# Mutating a minibinder against a DUF3806 domain-containing protein

The target was a DUF3806 domain-containing protein from Burkholderiales.

Target sequence: MTTVLQDVVNTARRAVDTFHDRSGGSLDFCESSLSMVEDMLAEASSYISEMSQPEISSLVQLLGCYVLEVARTTHGGEYAWLDEARGPVLIVGEPTTHIAIATWVKVRGRLSGDLADNIPFFYQGFADMASTLPAGKRTLFV

Starting binder sequence: MEEEKKKELEEMIEKIERVRKKMKKKSGDVGSKAWLLLALLKIWEYHVKEDLFDPEYYRRRLEEIEEMIDND

Structure prediction before any mutation:
Amino acid sequence: MTTVLQDVVNTARRAVDTFHDRSGGSLDFCESSLSMVEDMLAEASSYISEMSQPEISSLVQLLGCYVLEVARTTHGGEYAWLDEARGPVLIVGEPTTHIAIATWVKVRGRLSGDLADNIPFFYQGFADMASTLPAGKRTLFV
Amino acid sequence: MEEEKKKELEEMIEKIERVRKKMKKKSGDVGSKAWLLLALLKIWEYHVKEDLFDPEYYRRRLEEIEEMIDND
Repeated sequence: MTTVLQDVVNTARRAVDTFHDRSGGSLDFCESSLSMVEDMLAEASSYISEMSQPEISSLVQLLGCYVLEVARTTHGGEYAWLDEARGPVLIVGEPTTHIAIATWVKVRGRLSGDLADNIPFFYQGFADMASTLPAGKRTLFV
Repeated sequence: MEEEKKKELEEMIEKIERVRKKMKKKSGDVGSKAWLLLALLKIWEYHVKEDLFDPEYYRRRLEEIEEMIDND
């Protein structure tokens, strides 16, 4: 039996291994690596009609958890589970604030070709608020 | 896990590795999306190791990928 923390961290590390042939060493859990995630999603979106639903879900979970772990590496926080569709969430700033991010829906949207789901742009909204931690604020970026 | 199921899983993993090595030797149009196909093969390895194996589905997918490699 594993915890949400163990599951997310293991999945994120699995993503680094899984995508090594495209990313090389650039998936290093730094926020600057999110441009590589965006590039891979853009490229993979051209082939989505050739993938099965389990394959699509695996890509979403791998890259979604990678983005979450990038966030945790920089901003700290703790993981919790939301639901099967939205997956895990990272929560920072407790107890005085509750700034949270979930990534699976956005990654799925980007993989499906929705350019409005640009991963670095989505992430920056969370990162800005996580850096200021406005007192009393409760927000979920999803 | 039964001895015959374990042997079947090991044979599928070996087949996946053979297809991966064949793909890495190729260049050209298959190479332009090769990283995605290699990633999918790694995802299948994880599924096989976690006993999420469906032999009919993966056999068909491996045949499709081998045809793609051989025709490019």

All structures and binding outcomes described here were predicted by computation, and none was measured in an experiment.

## I to R at position 43, M to Q at position 68

Placing R43 and Q68 in the starting binder was predicted to be severely damaging. I43, on the binder's second helix, had nestled against target T18, S58 and L62, while M68, on the third helix, had only grazed target E50. The candidate could not be placed reliably on the target. A long, charged arginine probably suited the partly hydrophobic site poorly, although the two mutations were not tested apart.

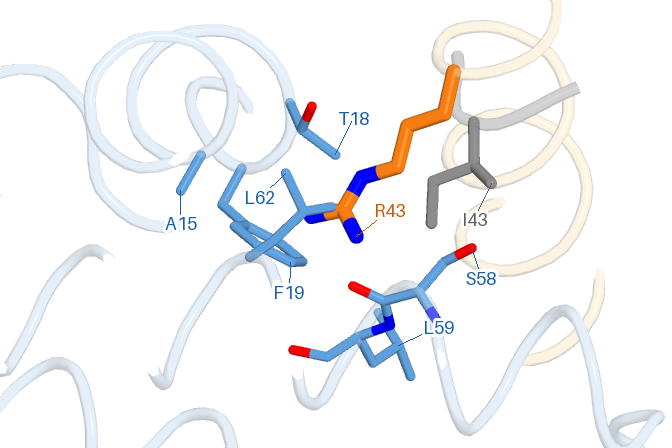
I to R at position 43, overlaid on the earlier pose, with the old side chain gray, the new one orange and target residues, including T18, S58 and L62, blue. Only one of the repeated predictions is pictured each time, with dashes for its possible hydrogen bonds; some don't hold up in repeat predictions, and the text doesn't count them.

## K to Y at position 24, K to M at position 33, L to G at position 40

The combination of Y24, M33 and G40 was predicted to be highly damaging, and it left the binding arrangement uncertain. Binder K24 had only brushed target D21, but K33 had lain against target Y47 and formed a salt bridge, a pairing of opposite charges, with target E50. Binder L40 had covered target M51 and E55. Methionine cannot form a salt bridge, and glycine both removes a side chain and tends to loosen a helix, so either could have contributed.

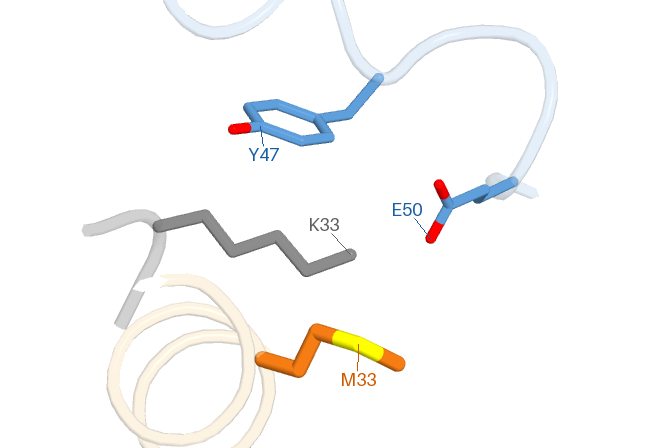
K to M at position 33, overlaid on the earlier pose beside target Y47 and E50.

## W to S at position 35, W to N at position 44

Introducing S35 and N44 was predicted to be damaging. Binder W35 had spread across target F19, D21, R22 and M40 and hydrogen-bonded to target E43, while W44 had rested on target E55 and hydrogen-bonded to it. No dependable complex emerged. Small polar residues can offer hydrogen bonds, but they probably could not replace the broad surfaces of the rings.

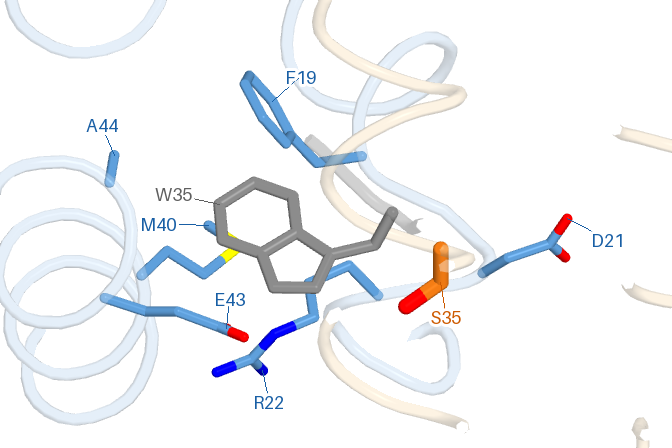
W to S at position 35, with target F19, R22, M40 and E43.

## Y to F at position 46, R to D at position 61

Together, F46 and D61 were predicted to be tolerated, with essentially no change. Binder F46 lay against target R14 as the tyrosine had, suggesting that the hydroxyl was dispensable. On the third helix, D61 lost the arginine's salt bridge to target E55, while binder F53 gained a contact with target P54 that may have compensated. The starting sequence remained the best design so far.

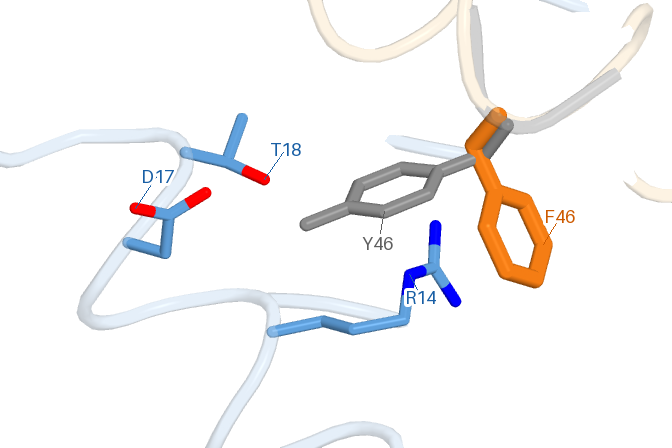
Y to F at position 46, with target R14, D17 and T18.

## K to I at position 33, W to K at position 44, Y to K at position 57

The mutations to I33, K44 and K57 were predicted to be strongly damaging, and the candidate had no trustworthy placement. They removed the side chains behind the salt bridge to target E50 and the hydrogen bonds to target E55 and S52. Lysine might seem a natural partner for E55, but a flexible chain was perhaps a poor substitute for a rigid ring.

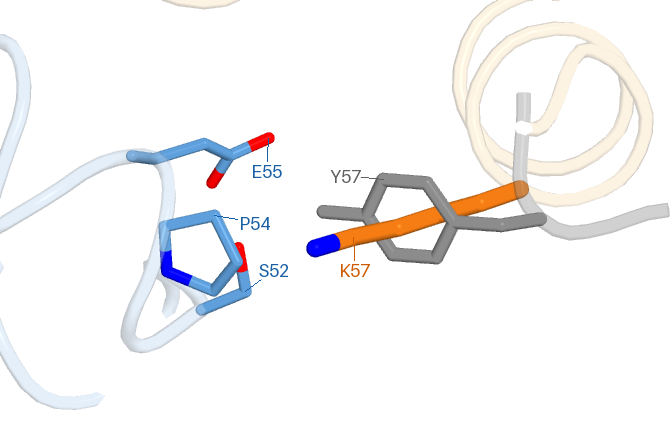
Y to K at position 57, overlaid on the earlier pose near target S52, P54 and E55.

## K to W at position 33

On its own, W33 was predicted to be damaging. The ring touched target Y47 and E50 but could not preserve the salt bridge. Farther along the helix, binder A39 lost contact with target T18, and binder K42 lost its hydrogen bond to the backbone of target D17. The result suggested that bulk could not stand in for positive charge here.

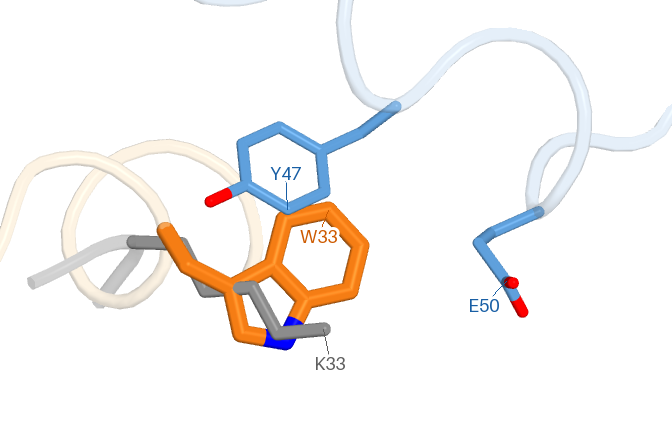
K to W at position 33, with target Y47 and E50.

## S to Y at position 32, W to E at position 35

Pairing Y32 with E35 was predicted to be very damaging, with no reliable bound structure. Binder S32 had only skimmed target Y47, whereas W35 had made extensive contact. Glutamate would give up that coverage and bring negative charge near target D21 and E43. The larger residue at position 32 may also have caused crowding.

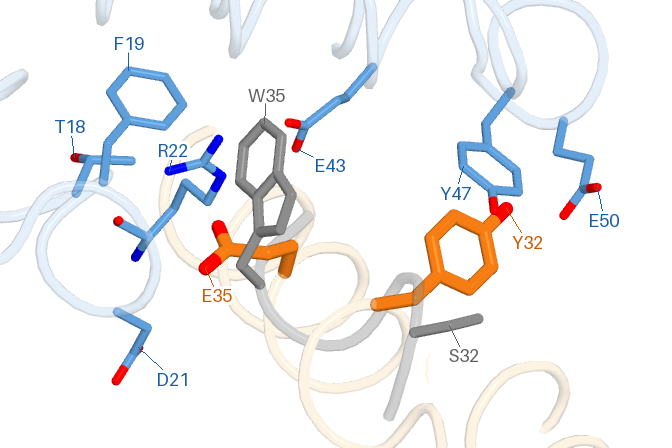
W to E at position 35 and S to Y at position 32, overlaid on the earlier pose near target F19, D21, E43 and Y47.

## W to Y at position 35, L to K at position 38, E to I at position 50

Giving the binder Y35, K38 and I50 was predicted to be severely damaging, and its position on the target was unresolved. Binder L38 had leaned on target D21, while the binder's own E50 had no consistent partner. Tyrosine is aromatic, but it may not have matched the reach and hydrogen-bond geometry of W35. The accompanying mutations prevented a firm assignment of blame.

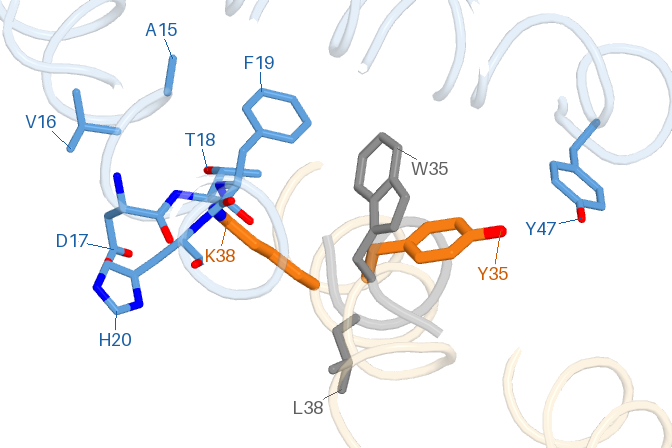
W to Y at position 35 and L to K at position 38, overlaid on the earlier pose with target D17, T18, F19 and Y47.

## K to R at position 33, Y to D at position 46

The combination of R33 and D46 was predicted to be advantageous. Binder R33 preserved both the contact with target Y47 and the salt bridge to target E50. Toward the other end of the helix, D46 formed a salt bridge with target R14, where tyrosine had simply rested. Matching charges at both ends plausibly helped, though neither mutation was isolated. Both were carried forward in the best design so far.

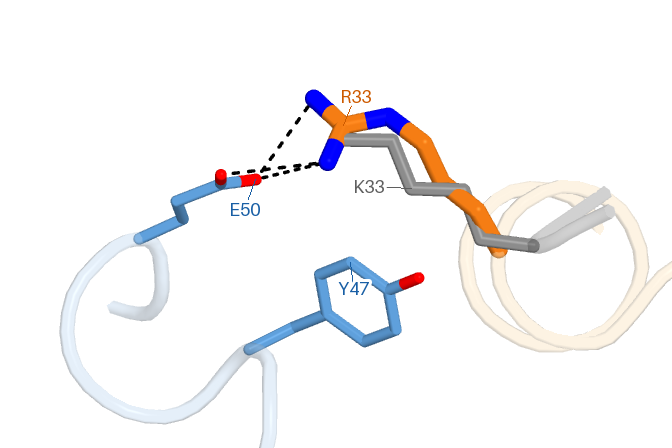
K to R at position 33, with target Y47 and E50.

## W to Q at position 35, W to H at position 44, R to N at position 61

Introducing Q35, H44 and N61 was predicted to be highly damaging, and the binder shifted on the target. Q35 touched target D21 and R22 but lost the tryptophan's contacts with target F19, M40, E43 and A44. H44 kept a hydrogen bond to target E55, whereas N61 lost the salt bridge to it. Salt bridges from binder R33 and K42 also disappeared. Losing the hydrophobic anchor at position 35 may have allowed the shift.

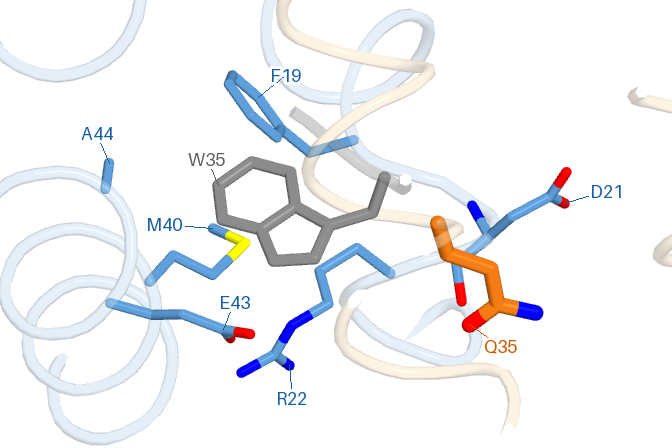
W to Q at position 35, with target F19, D21, R22 and M40.

## W to R at position 44, H to F at position 47

Together, R44 and F47 were predicted to be strongly damaging, and no credible complex resulted. Binder W44 and H47 had hydrogen-bonded to target E55 and S58, respectively. Phenylalanine has no polar group to offer S58, and arginine, despite complementing the charge of E55, may have fitted less well than the ring.

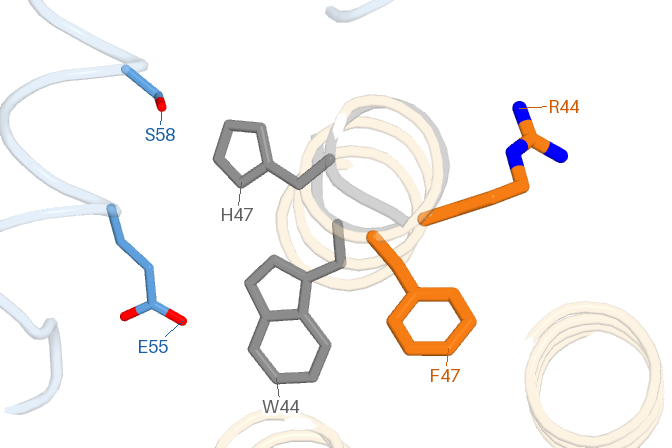
W to R at position 44 and H to F at position 47, overlaid on the earlier pose beside target E55 and S58.

## W to E at position 35

On its own, E35 was predicted to be severely damaging. The tryptophan had covered target F19, R22, M40 and A44 and donated a hydrogen bond to target E43, and the candidate lacking it could not be placed with confidence. A charged glutamate probably failed on both counts, covering little hydrophobic surface and repelling E43. This single mutation showed that a change at position 35 was enough to disrupt the modelled interface.

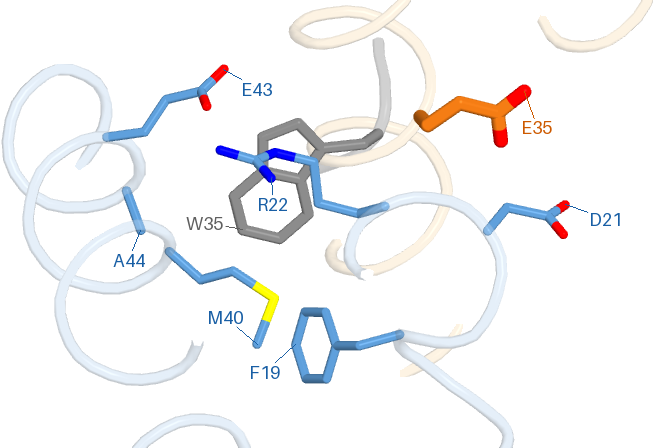
W to E at position 35, with target F19, R22, M40, E43 and A44.

## A to K at position 34

The single mutation to K34 was predicted to be advantageous. Neither alanine nor lysine at this second-helix position made lasting contact with the target, and binder Y57 lost its hydrogen bond to target S52. The contacts therefore did not explain the gain. K34 joined R33 and D46 in the best design so far.

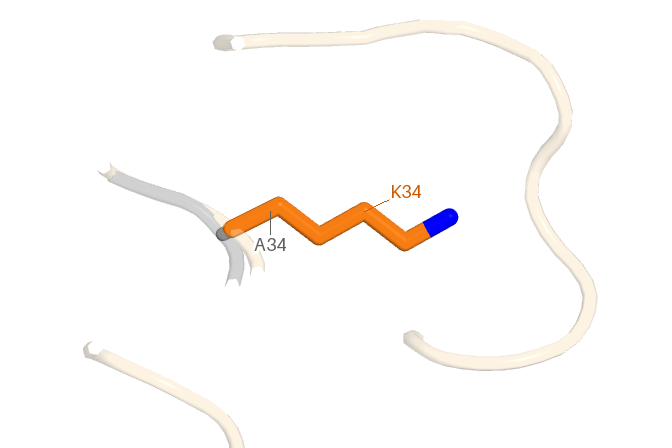
A to K at position 34, with no target residue near enough to be drawn.

## L to A at position 40, D to P at position 46

Pairing A40 with P46 was predicted to be very damaging and left the bound arrangement in doubt. Alanine was probably too short to cover target M51 and E55 as leucine had. Proline removed the charge that had paired with target R14 and, lacking a backbone amide hydrogen, may also have distorted the binding helix.

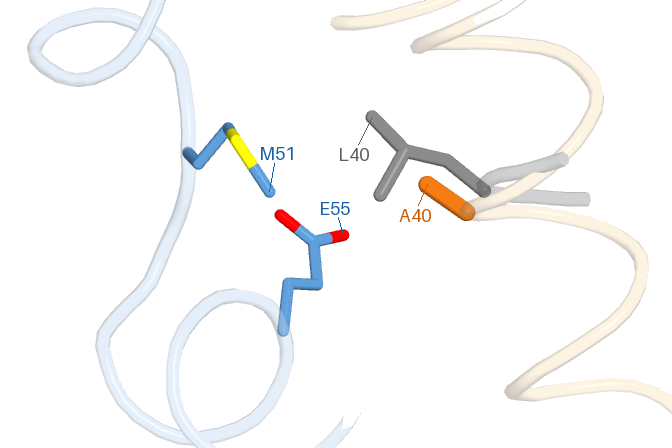
L to A at position 40, with target M51 and E55.

## A to S at position 39, Y to V at position 58

The mutations to S39 and V58 were predicted to be advantageous. Binder S39 stayed against target F19 but lost target T18, and V58 gave up the tyrosine's marginal contact with target E55. Elsewhere, binder W35 reached target A44, Y57 met target P54, and R61 hydrogen-bonded to the backbone of target E50. Binder K24 and L38 lost target D21, and H47 lost target P54. A small resettling of the interface may explain the gain, but its source was unclear. Both mutations entered the best design so far.

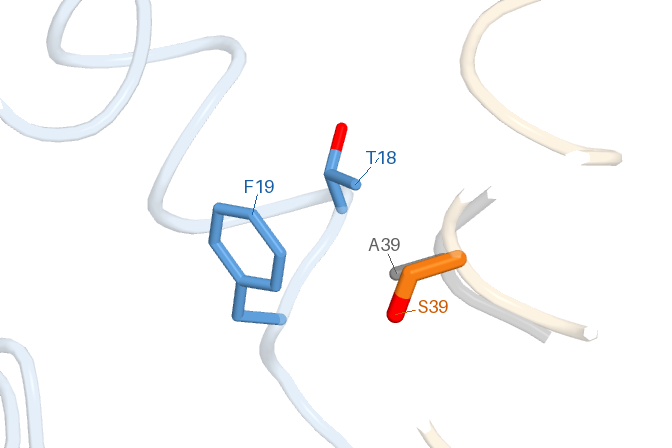
A to S at position 39, with target T18 and F19.

## E to T at position 2, S to A at position 39, D to Q at position 46

Giving the binder T2, A39 and Q46 was predicted to be advantageous. Position 2, in a loop, had no regular target partner before or after, and the restored alanine still touched target F19. Q46 lay against target R14, although the salt bridges to R14 from binder D46 and E50 were gone. Meanwhile, binder L38 regained target D21, and K42 gained a salt bridge to D21 and a hydrogen bond to the backbone of target D17. These gains may have outweighed the losses. All three mutations were kept in the best design so far.

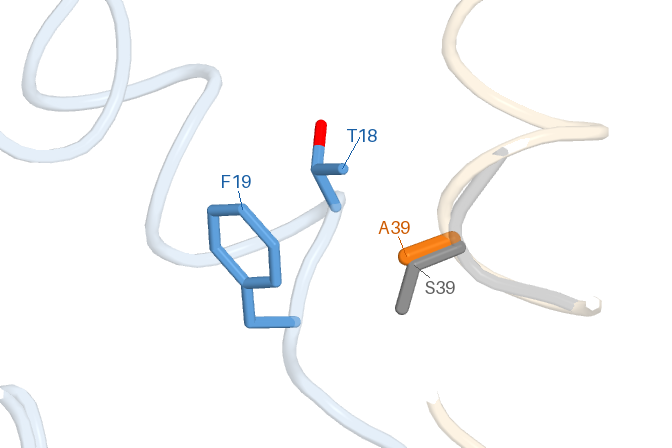
S to A at position 39, with target T18 and F19.

## R to E at position 33, K to E at position 42

The charge reversals to E33 and E42 were predicted to be highly damaging. Binder E33 still touched target Y47 but lost the salt bridge to target E50. E42 hydrogen-bonded to target T18 but lost the lysine's links to target D17 and D21. New contacts elsewhere, such as binder I43 with target L59, came with other losses. Placing acids opposite acidic target residues was the likely problem.

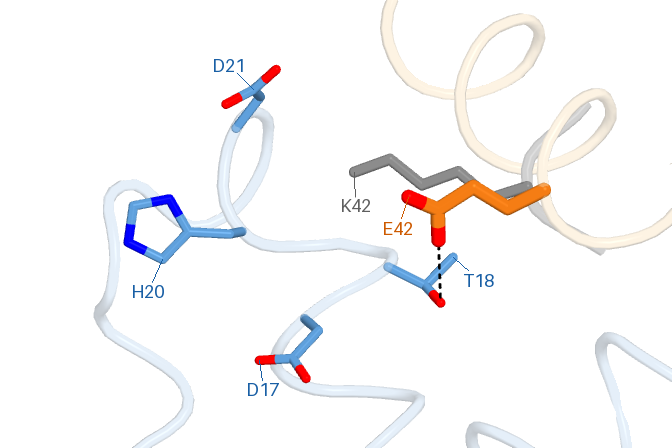
K to E at position 42, with target D17, T18, H20 and D21.

## H to Q at position 47

The single mutation to Q47 was predicted to be damaging. Histidine had hydrogen-bonded to target S58, which glutamine scarcely reached. The binder gained some contacts, including a hydrogen bond from Y57 to target S52, but L38 and K42 lost their links to target D21, and W44 lost target P54. The rigid histidine ring may have positioned its polar atoms better than a flexible amide could, and H47 was retained.

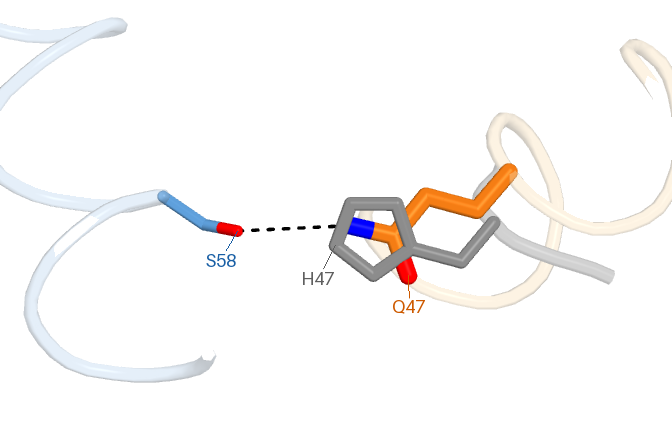
H to Q at position 47, with target S58.

## The final design and what the target favored

The best design overall carried E to T at position 2, K to R at position 33, A to K at position 34, Y to Q at position 46 and Y to V at position 58. Together these were predicted to be strongly advantageous relative to the start, and the interface was modelled with confidence.

Final binder sequence: MTEEKKKELEEMIEKIERVRKKMKKKSGDVGSRKWLLLALLKIWEQHVKEDLFDPEYVRRRLEEIEEMIDND

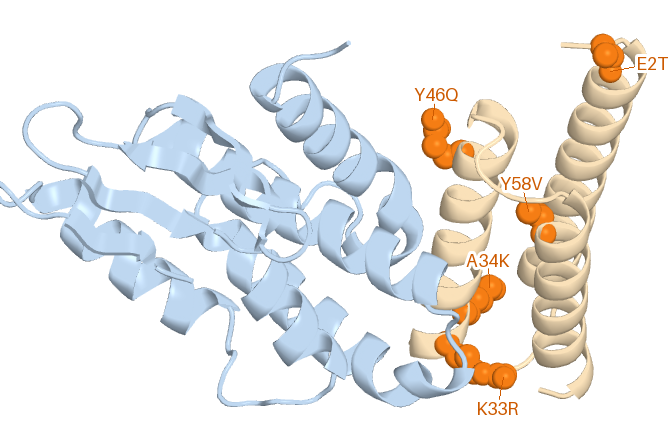
The whole final complex, with the target pale blue, the binder pale orange and side chains that differ from the start as orange spheres.

The predictions favored an interface carried by the binder's second helix. The clearest requirement was tryptophan at position 35, covering the patch around target F19 and M40 while hydrogen-bonding to target E43. Hydrophobic L36, L40 and I43 continued that face, with a small residue at position 39 against target F19, and W44 joined R61 of the third helix at target E55. Support for these was less direct, since L36 was never changed and the others changed only in combination.

Around this core, the predictions favored positive side chains at binder positions 33 and 42, facing target E50 and the D17 and D21 pair, and histidine at position 47 for target S58. Position 46 was more permissive, accepting aromatic, acidic or amide side chains beside target R14. Lysine at position 34 was favored without any steady contact.

The predictions argued against acids at binder positions 33, 35 and 42, tryptophan at 33 and any tested replacement of W35 or H47. On the evidence of combined mutations, they also disfavored shrinking L40, putting a charge at position 43, replacing W44 or introducing proline into the binding helix.